# Designing a nanobody against Streptomyces DsbA

## The target and its site

The target is DsbA from Streptomyces, a member of a protein family that helps other proteins form disulfide bonds. The sequence used here may cover just one domain.

Target sequence: MSDSSTAGPVVLDVWCELQCADCHTALADLRALRARYGDRLDVRLRHFPLDKHRHSFAAAQAAEEAVEQGQGWAYAEAVLARHAELADRGEPLLLEVARRLGLDDEEFDTALIDGRHTLIVDADQAEGKAIGVTGTPTYVIGGERLDGGKSQDGLRERVEEIADRLLAEV

The site is mostly helical. One stretch supplies R31, A32, R34, A35 and R36, followed by the loop residues G38, D39 and R40. A second runs from the loop residues G70 and Q71 into a helix carrying G72, W73, A74, A78 and R82. R100 and L101 lie on another helix. The surface thus mixes many arginines with small nonpolar side chains.

The binder is a nanobody, a single antibody domain with three variable loops, CDR1 to CDR3, on a framework.

Starting nanobody: EVQLVESGGGVVQPGGSLRLSCVASRIISEYSTFAWYRQTPGNQRDWLATIYSDDDTDYADSVKGRFTVSRDNAKNTVYLQMNSLRPEDTALYYCRDVDGKYWGQGTLVTVSS

Predicted structure:
Amino acid sequence: MSDSSTAGPVVLDVWCELQCADCHTALADLRALRARYGDRLDVRLRHFPLDKHRHSFAAAQAAEEAVEQGQGWAYAEAVLARHAELADRGEPLLLEVARRLGLDDEEFDTALIDGRHTLIVDADQAEGKAIGVTGTPTYVIGGERLDGGKSQDGLRERVEEIADRLLAEV
Amino acid sequence: EVQLVESGGGVVQPGGSLRLSCVASRIISEYSTFAWYRQTPGNQRDWLATIYSDDDTDYADSVKGRFTVSRDNAKNTVYLQMNSLRPEDTALYYCRDVDGKYWGQGTLVTVSS
Repeated sequence: MSDSSTAGPVVLDVWCELQCADCHTALADLRALRARYGDRLDVRLRHFPLDKHRHSFAAAQAAEEAVEQGQGWAYAEAVLARHAELADRGEPLLLEVARRLGLDDEEFDTALIDGRHTLIVDADQAEGKAIGVTGTPTYVIGGERLDGGKSQDGLRERVEEIADRLLAEV
Repeated sequence: EVQLVESGGGVVQPGGSLRLSCVASRIISEYSTFAWYRQTPGNQRDWLATIYSDDDTDYADSVKGRFTVSRDNAKNTVYLQMNSLRPEDTALYYCRDVDGKYWGQGTLVTVSS
């Protein structure tokens, strides 16, 4: 049997940007997946900022700073819950969310000014384009790409089917 | 990351009730999502219930209608109210921030006749 690998968790990549209303809608499913599978499913936020969303690149950098400070999902969810406000306010909202989470908002402000996360955001976007991501949210799990930008009906169930199959093969 | 301490376990008779508490070492963020799990020897932890940052909730089929998760952010505490307990609910119970890395010691619930 060639399936003796017991390596790390199954990975779900979610290509997303923080001004996106459809990404906000997806949060309920993403929270349910993280809770249900725990350590066995690694749900990763992959950045796909859109030029037409003037603050999406800055928000992606802020989300990476929150990851570095240990609260990436809490931060991304809080910003997405206020995505319309982000479109109007930009950076002040990003700093306000960091403060409400108890993060180091001086470090956040510095990170946005010096662009320290630019390469990570650019690399995520480039990888997304290379694998055919054209909108957000887009899910990738087990080699399968699932487009959630038009409809999210059945997407969580499909992700669960794939995850369960992969976890059973271990 | 936030350390969480479970308490409130004990021995109860079938059909009884128990409320578990999960106290955070730091202020619970209004954006945090917490979940309860349980584990029997030799098995993986089973997910039971989730309370989301907006206070929406979700439950495993095995406990739906009997268990209720809630939170009190002012007290940095998450609760699991367990009603209509059955012998198969006997387990070590854990709570965790959904995105956390570490497990606490848990609190033991024994349901015996």

Residues are numbered sequentially along each chain, not by an antibody numbering scheme. All structures and binding outcomes here come from computation, not from measurement. Each mutant is compared with the template, meaning the best design so far. The starting nanobody is the first template, and it cannot be placed on the target with confidence.

## The three CDR loops

The first mutant carries D99E in CDR3, where the aspartate has no reliable contacts to describe. The substitution is predicted to impair binding. Glutamate keeps the negative charge and adds a methylene group, but the mutant's position on the target is also uncertain, so the cost of that extra length has no structural explanation.

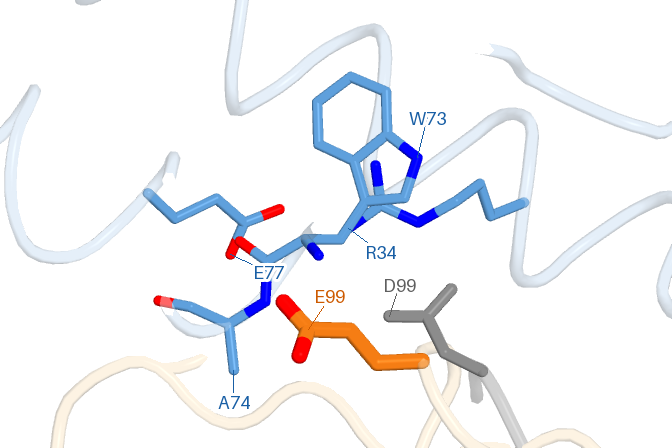
D99E near target R34, W73, A74 and E77, with the old side chain in gray, the new one in orange and target residues in blue. These views use one predicted model apiece and draw its polar contacts as dashes; the text counts only contacts that most of the models share.

Y31S replaces a CDR1 tyrosine whose partners on the target are unknown in this template. This mutant is expected to be a weaker binder. Its placement remains doubtful. Serine gives up a broad aromatic surface, which may matter, although no particular lost contact can be named.

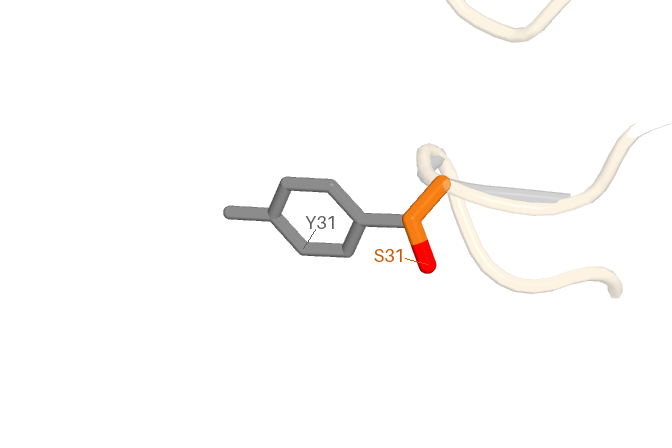
Y31S, with the old binder laid onto the new pose and no target residue close enough to draw.

Next door in CDR1, E30Y exchanges a glutamate with no established partner for an aromatic ring. The result is a poorer predicted binder. The substitution both removes a charge and adds bulk, and without a trustworthy pose these effects cannot be separated.

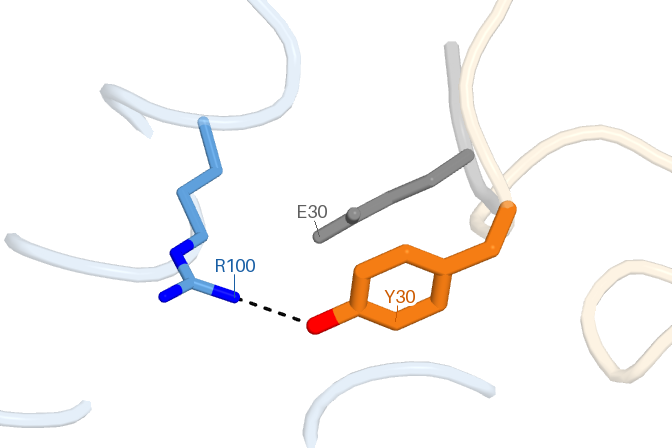
E30Y shown with target R100.

In CDR2, T57A trims a threonine, also without known contacts, to a methyl side chain. Binding is predicted to suffer, and the complex stays poorly defined. Threonine generally suits extended backbone better than alanine does, so the cause could lie within the nanobody itself.

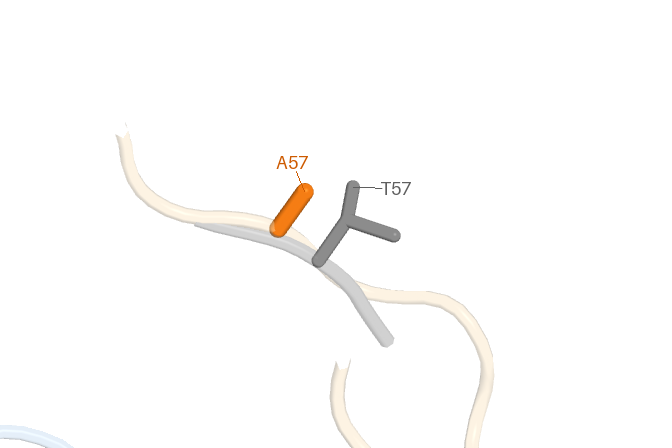
T57A, with no target residue close enough to draw.

T50N changes the threonine at the start of CDR2, whose position against the target is unresolved. The mutant is expected to bind more weakly. Asparagine brings a longer, more polar side chain, but no dependable model shows what it meets.

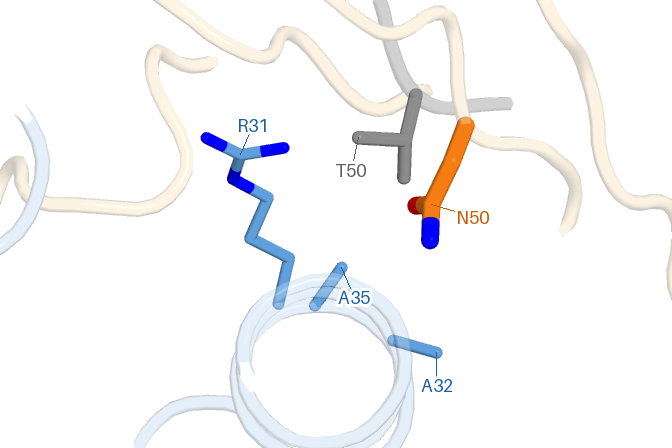
T50N shown with target R31, A32 and A35.

Y31W enlarges the CDR1 tyrosine, still without assigned contacts, to a fused double ring. This is predicted to impair binding, and the pose is again unreliable. In this template, then, tyrosine is preferred to both a smaller and a larger residue, for reasons the models leave open.

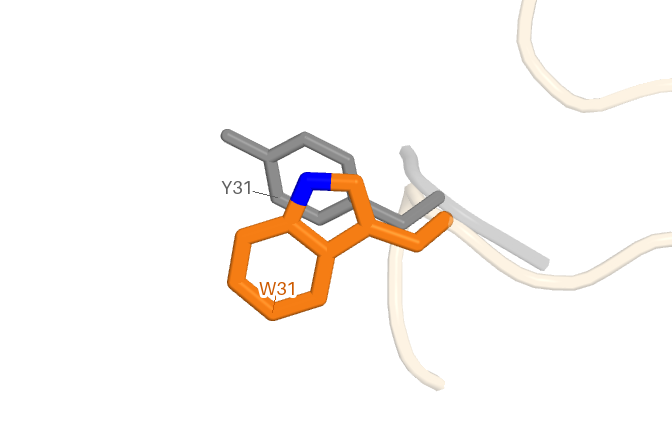
Y31W, with the old binder laid onto the new pose and no target residue near enough to be shown.

Back in CDR3, V98S puts a small polar residue in place of a valine whose surroundings are uncertain. A poorer predicted binder results, again with no convincing placement. The loss of nonpolar surface is a plausible cause, but only a guess.

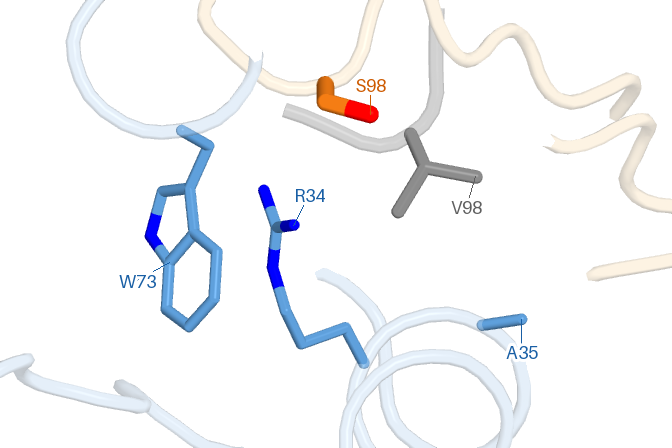
V98S shown with target R34, A35 and W73.

T33S removes a methyl group from a CDR1 threonine that likewise has no known partner. The mutant is expected to be a stronger binder, and it becomes the template. A pose can now be described, yet S33 makes no consistent contact with the target in it. The benefit may be indirect: serine keeps the hydroxyl group but lacks the branch, which could let neighboring residues settle differently.

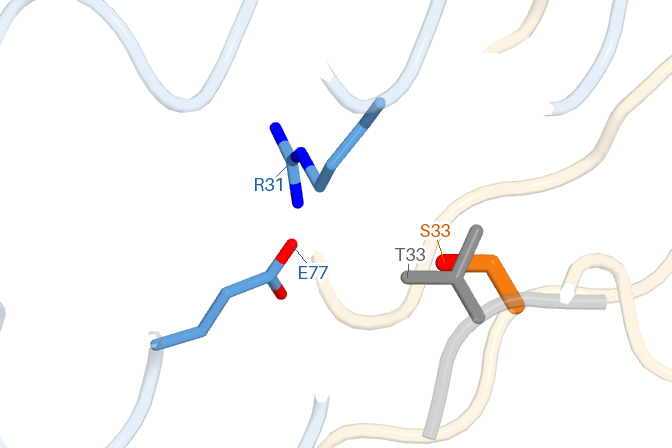
T33S shown with target R31 and E77.

## The face over target R34 and A35

T50S makes the same chemical change in CDR2, where the threonine now rests against target A35. It is predicted to improve binding greatly, and the template takes on S50 alongside S33.

The serine only grazes A35, while nanobody D56 gains a salt bridge to target R31. A likely reading is that the threonine methyl holds CDR2 slightly off the helix, and that removing it lets the loop's acidic residues reach their partners. A shortage of room would also fit the earlier result with asparagine.

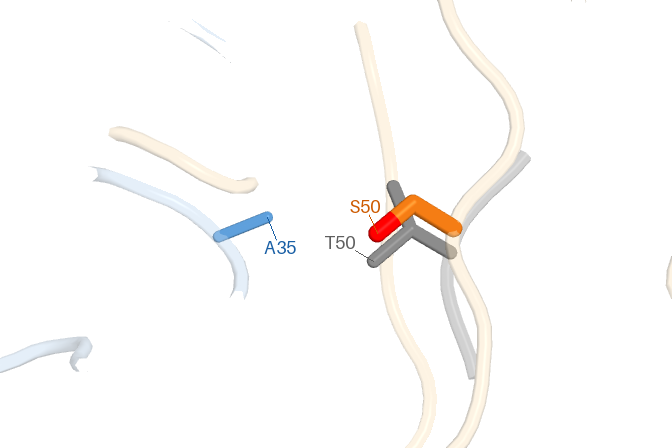
T50S shown with target A35.

V98L lengthens the CDR3 valine that lies against target R34 and A35. This gives a better predicted binder, and L98 is carried forward.

The leucine still packs against A35, and its backbone now forms a hydrogen bond with R34. Nanobody D99 gains contact with target Q71 and a hydrogen bond to the backbone of W73, and nanobody S29 comes to rest on target L101. A salt bridge from nanobody D58 to target R156 is lost. Leucine branches farther from the backbone than valine, so it may let CDR3 seat more comfortably while keeping the nonpolar surface that serine lacked.

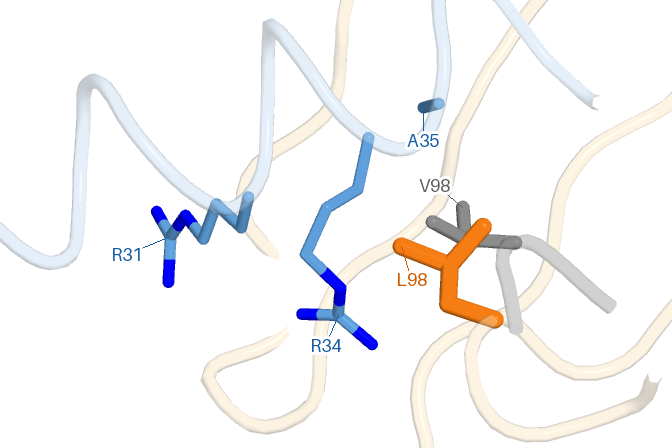
V98L shown with target R31, R34 and A35.

L98P replaces that leucine, with its backbone bond to target R34 and its packing on A35, with a proline. The substitution is predicted to impair binding, so leucine stays.

Proline keeps the A35 contact but not the hydrogen bond. Neighboring D99 now leans on target R34 and loses both its contact with Q71 and its hydrogen bonds to the backbone of W73 and A74. Proline has no amide hydrogen to donate and restricts backbone angles, which probably pulls this part of the loop out of register.

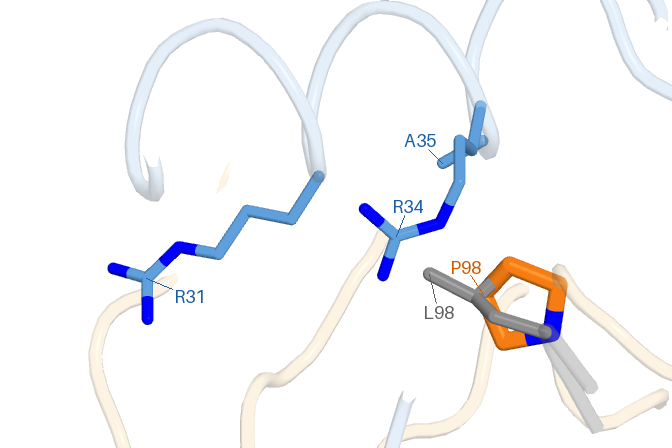
L98P shown with target R31, R34 and A35.

S50T restores the methyl group to the CDR2 serine that just brushes target A35. The mutant is expected to be a much weaker binder, and the template keeps S50.

Threonine packs on A35 once more, so a fuller contact again accompanies a worse prediction. The preference holds with either valine or leucine at nanobody position 98, supporting the idea that this spot has very little room.

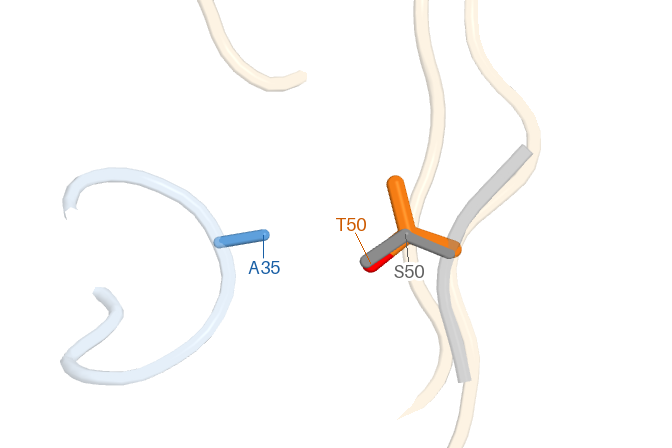
S50T shown with target A35.

## CDR1, CDR2 and the surrounding arginines

E30Q neutralizes a CDR1 glutamate that makes only glancing contact with target R100. Predicted binding is essentially unchanged, and E30 is retained. The glutamine finds no lasting partner. The charge here appears to contribute little, so being near an arginine does not by itself make an acidic residue important.

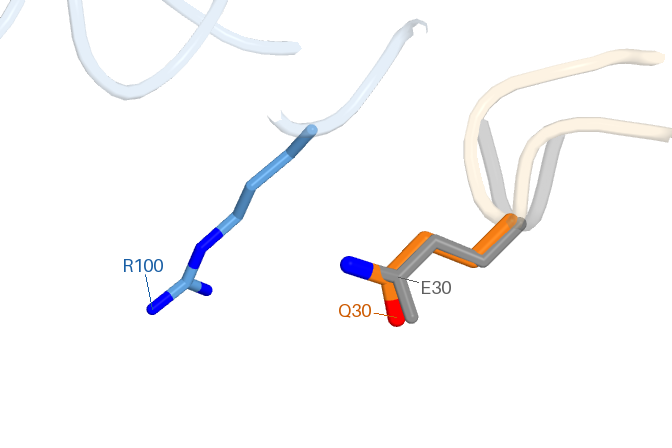
E30Q shown with target R100.

D58V puts a nonpolar side chain in place of the CDR2 aspartate that forms a salt bridge with target R36. The outcome is a far poorer predicted binder, and the template is unchanged. The nanobody can no longer be placed with confidence. Valine is similar in size to aspartate but cannot pair with a guanidinium group, which suggests that the salt bridge helps fix the binding orientation.

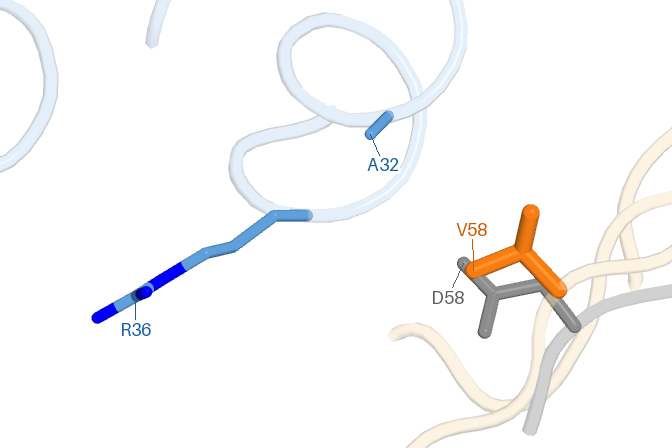
D58V shown with target A32 and R36.

Y31W returns in the current template, where the nanobody's tyrosine packs against target A78, R100 and L101. This time the mutant is expected to bind about as well as the template, which keeps its tyrosine.

Tryptophan preserves the packing on A78 and L101 but not on R100. Either ring seems able to cover the nonpolar patch, with no advantage from extra size. The same substitution was unfavorable in the starting nanobody, so a result from an uncertain pose need not transfer to a later template.

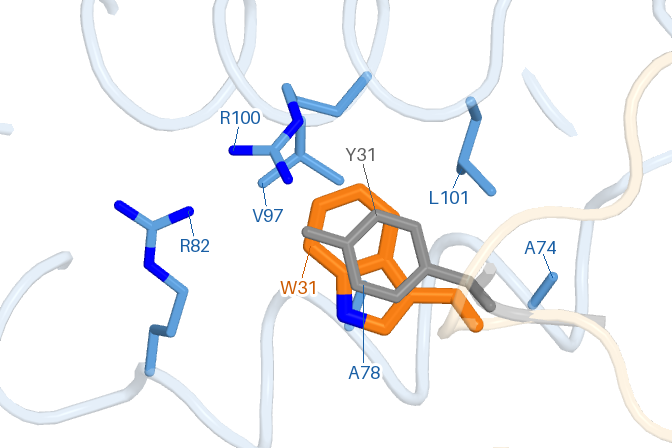
Y31W shown with target A74, A78, R82, V97, R100 and L101.

D58W replaces the aspartate paired with target R36 with a large aromatic residue. It is predicted to impair binding severely and is not kept. Once again no reliable pose emerges. Tryptophan can stack against arginine in other settings, but it apparently cannot stand in for the ion pair here. Valine and tryptophan differ greatly in size, so their shared lack of a carboxylate is the simplest explanation.

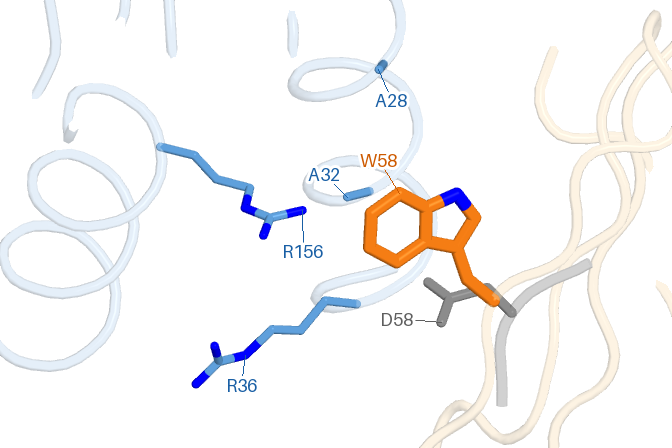
D58W shown with target A28, A32, R36 and R156.

## The whole interface

The best design carries T33S, T50S and V98L. It is a far better predicted binder than the starting nanobody, and its modelled interface is confident.

Final nanobody: EVQLVESGGGVVQPGGSLRLSCVASRIISEYSSFAWYRQTPGNQRDWLASIYSDDDTDYADSVKGRFTVSRDNAKNTVYLQMNSLRPEDTALYYCRDLDGKYWGQGTLVTVSS

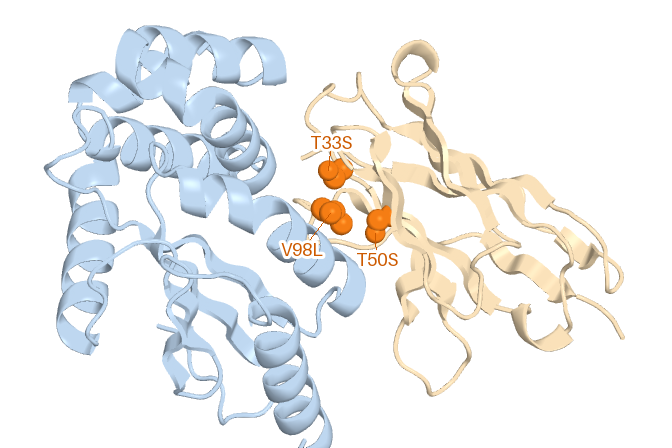
The final complex, with the target in pale blue, the nanobody in pale orange and the side chains that differ from the start as orange spheres.

The predictions favor a binder that fits closely over target A35 and pairs with the charges around it. In CDR2, D54 and D56 form salt bridges with target R31, Y52 packs against the same arginine, and D58 pairs with target R36. In CDR3, R96 pairs with target D39, L98 engages R34 and A35, and D99 lies against Q71 and W73 while bonding to the backbone of W73 and A74. In CDR1, Y31 covers target A78, R100 and L101, and S29 also touches L101.

The framework contributes too, although its positions were not varied. Nanobody Y37 bonds to the backbone of target A35, W47 packs on A35 and R36, Q44 rests on R40, and W103 both packs against and hydrogen bonds to D39.

Among the nanobody positions tested, the predictions most strongly favor a small serine at 50 and an aspartate at 58. They also favor serine at 33, leucine at 98, an aromatic ring at 31 and, on less certain evidence, aspartate at 99. Position 30 tolerates the loss of its charge. They argue against added bulk at 50, proline at 98 and nonpolar replacements for the aspartate facing target R36.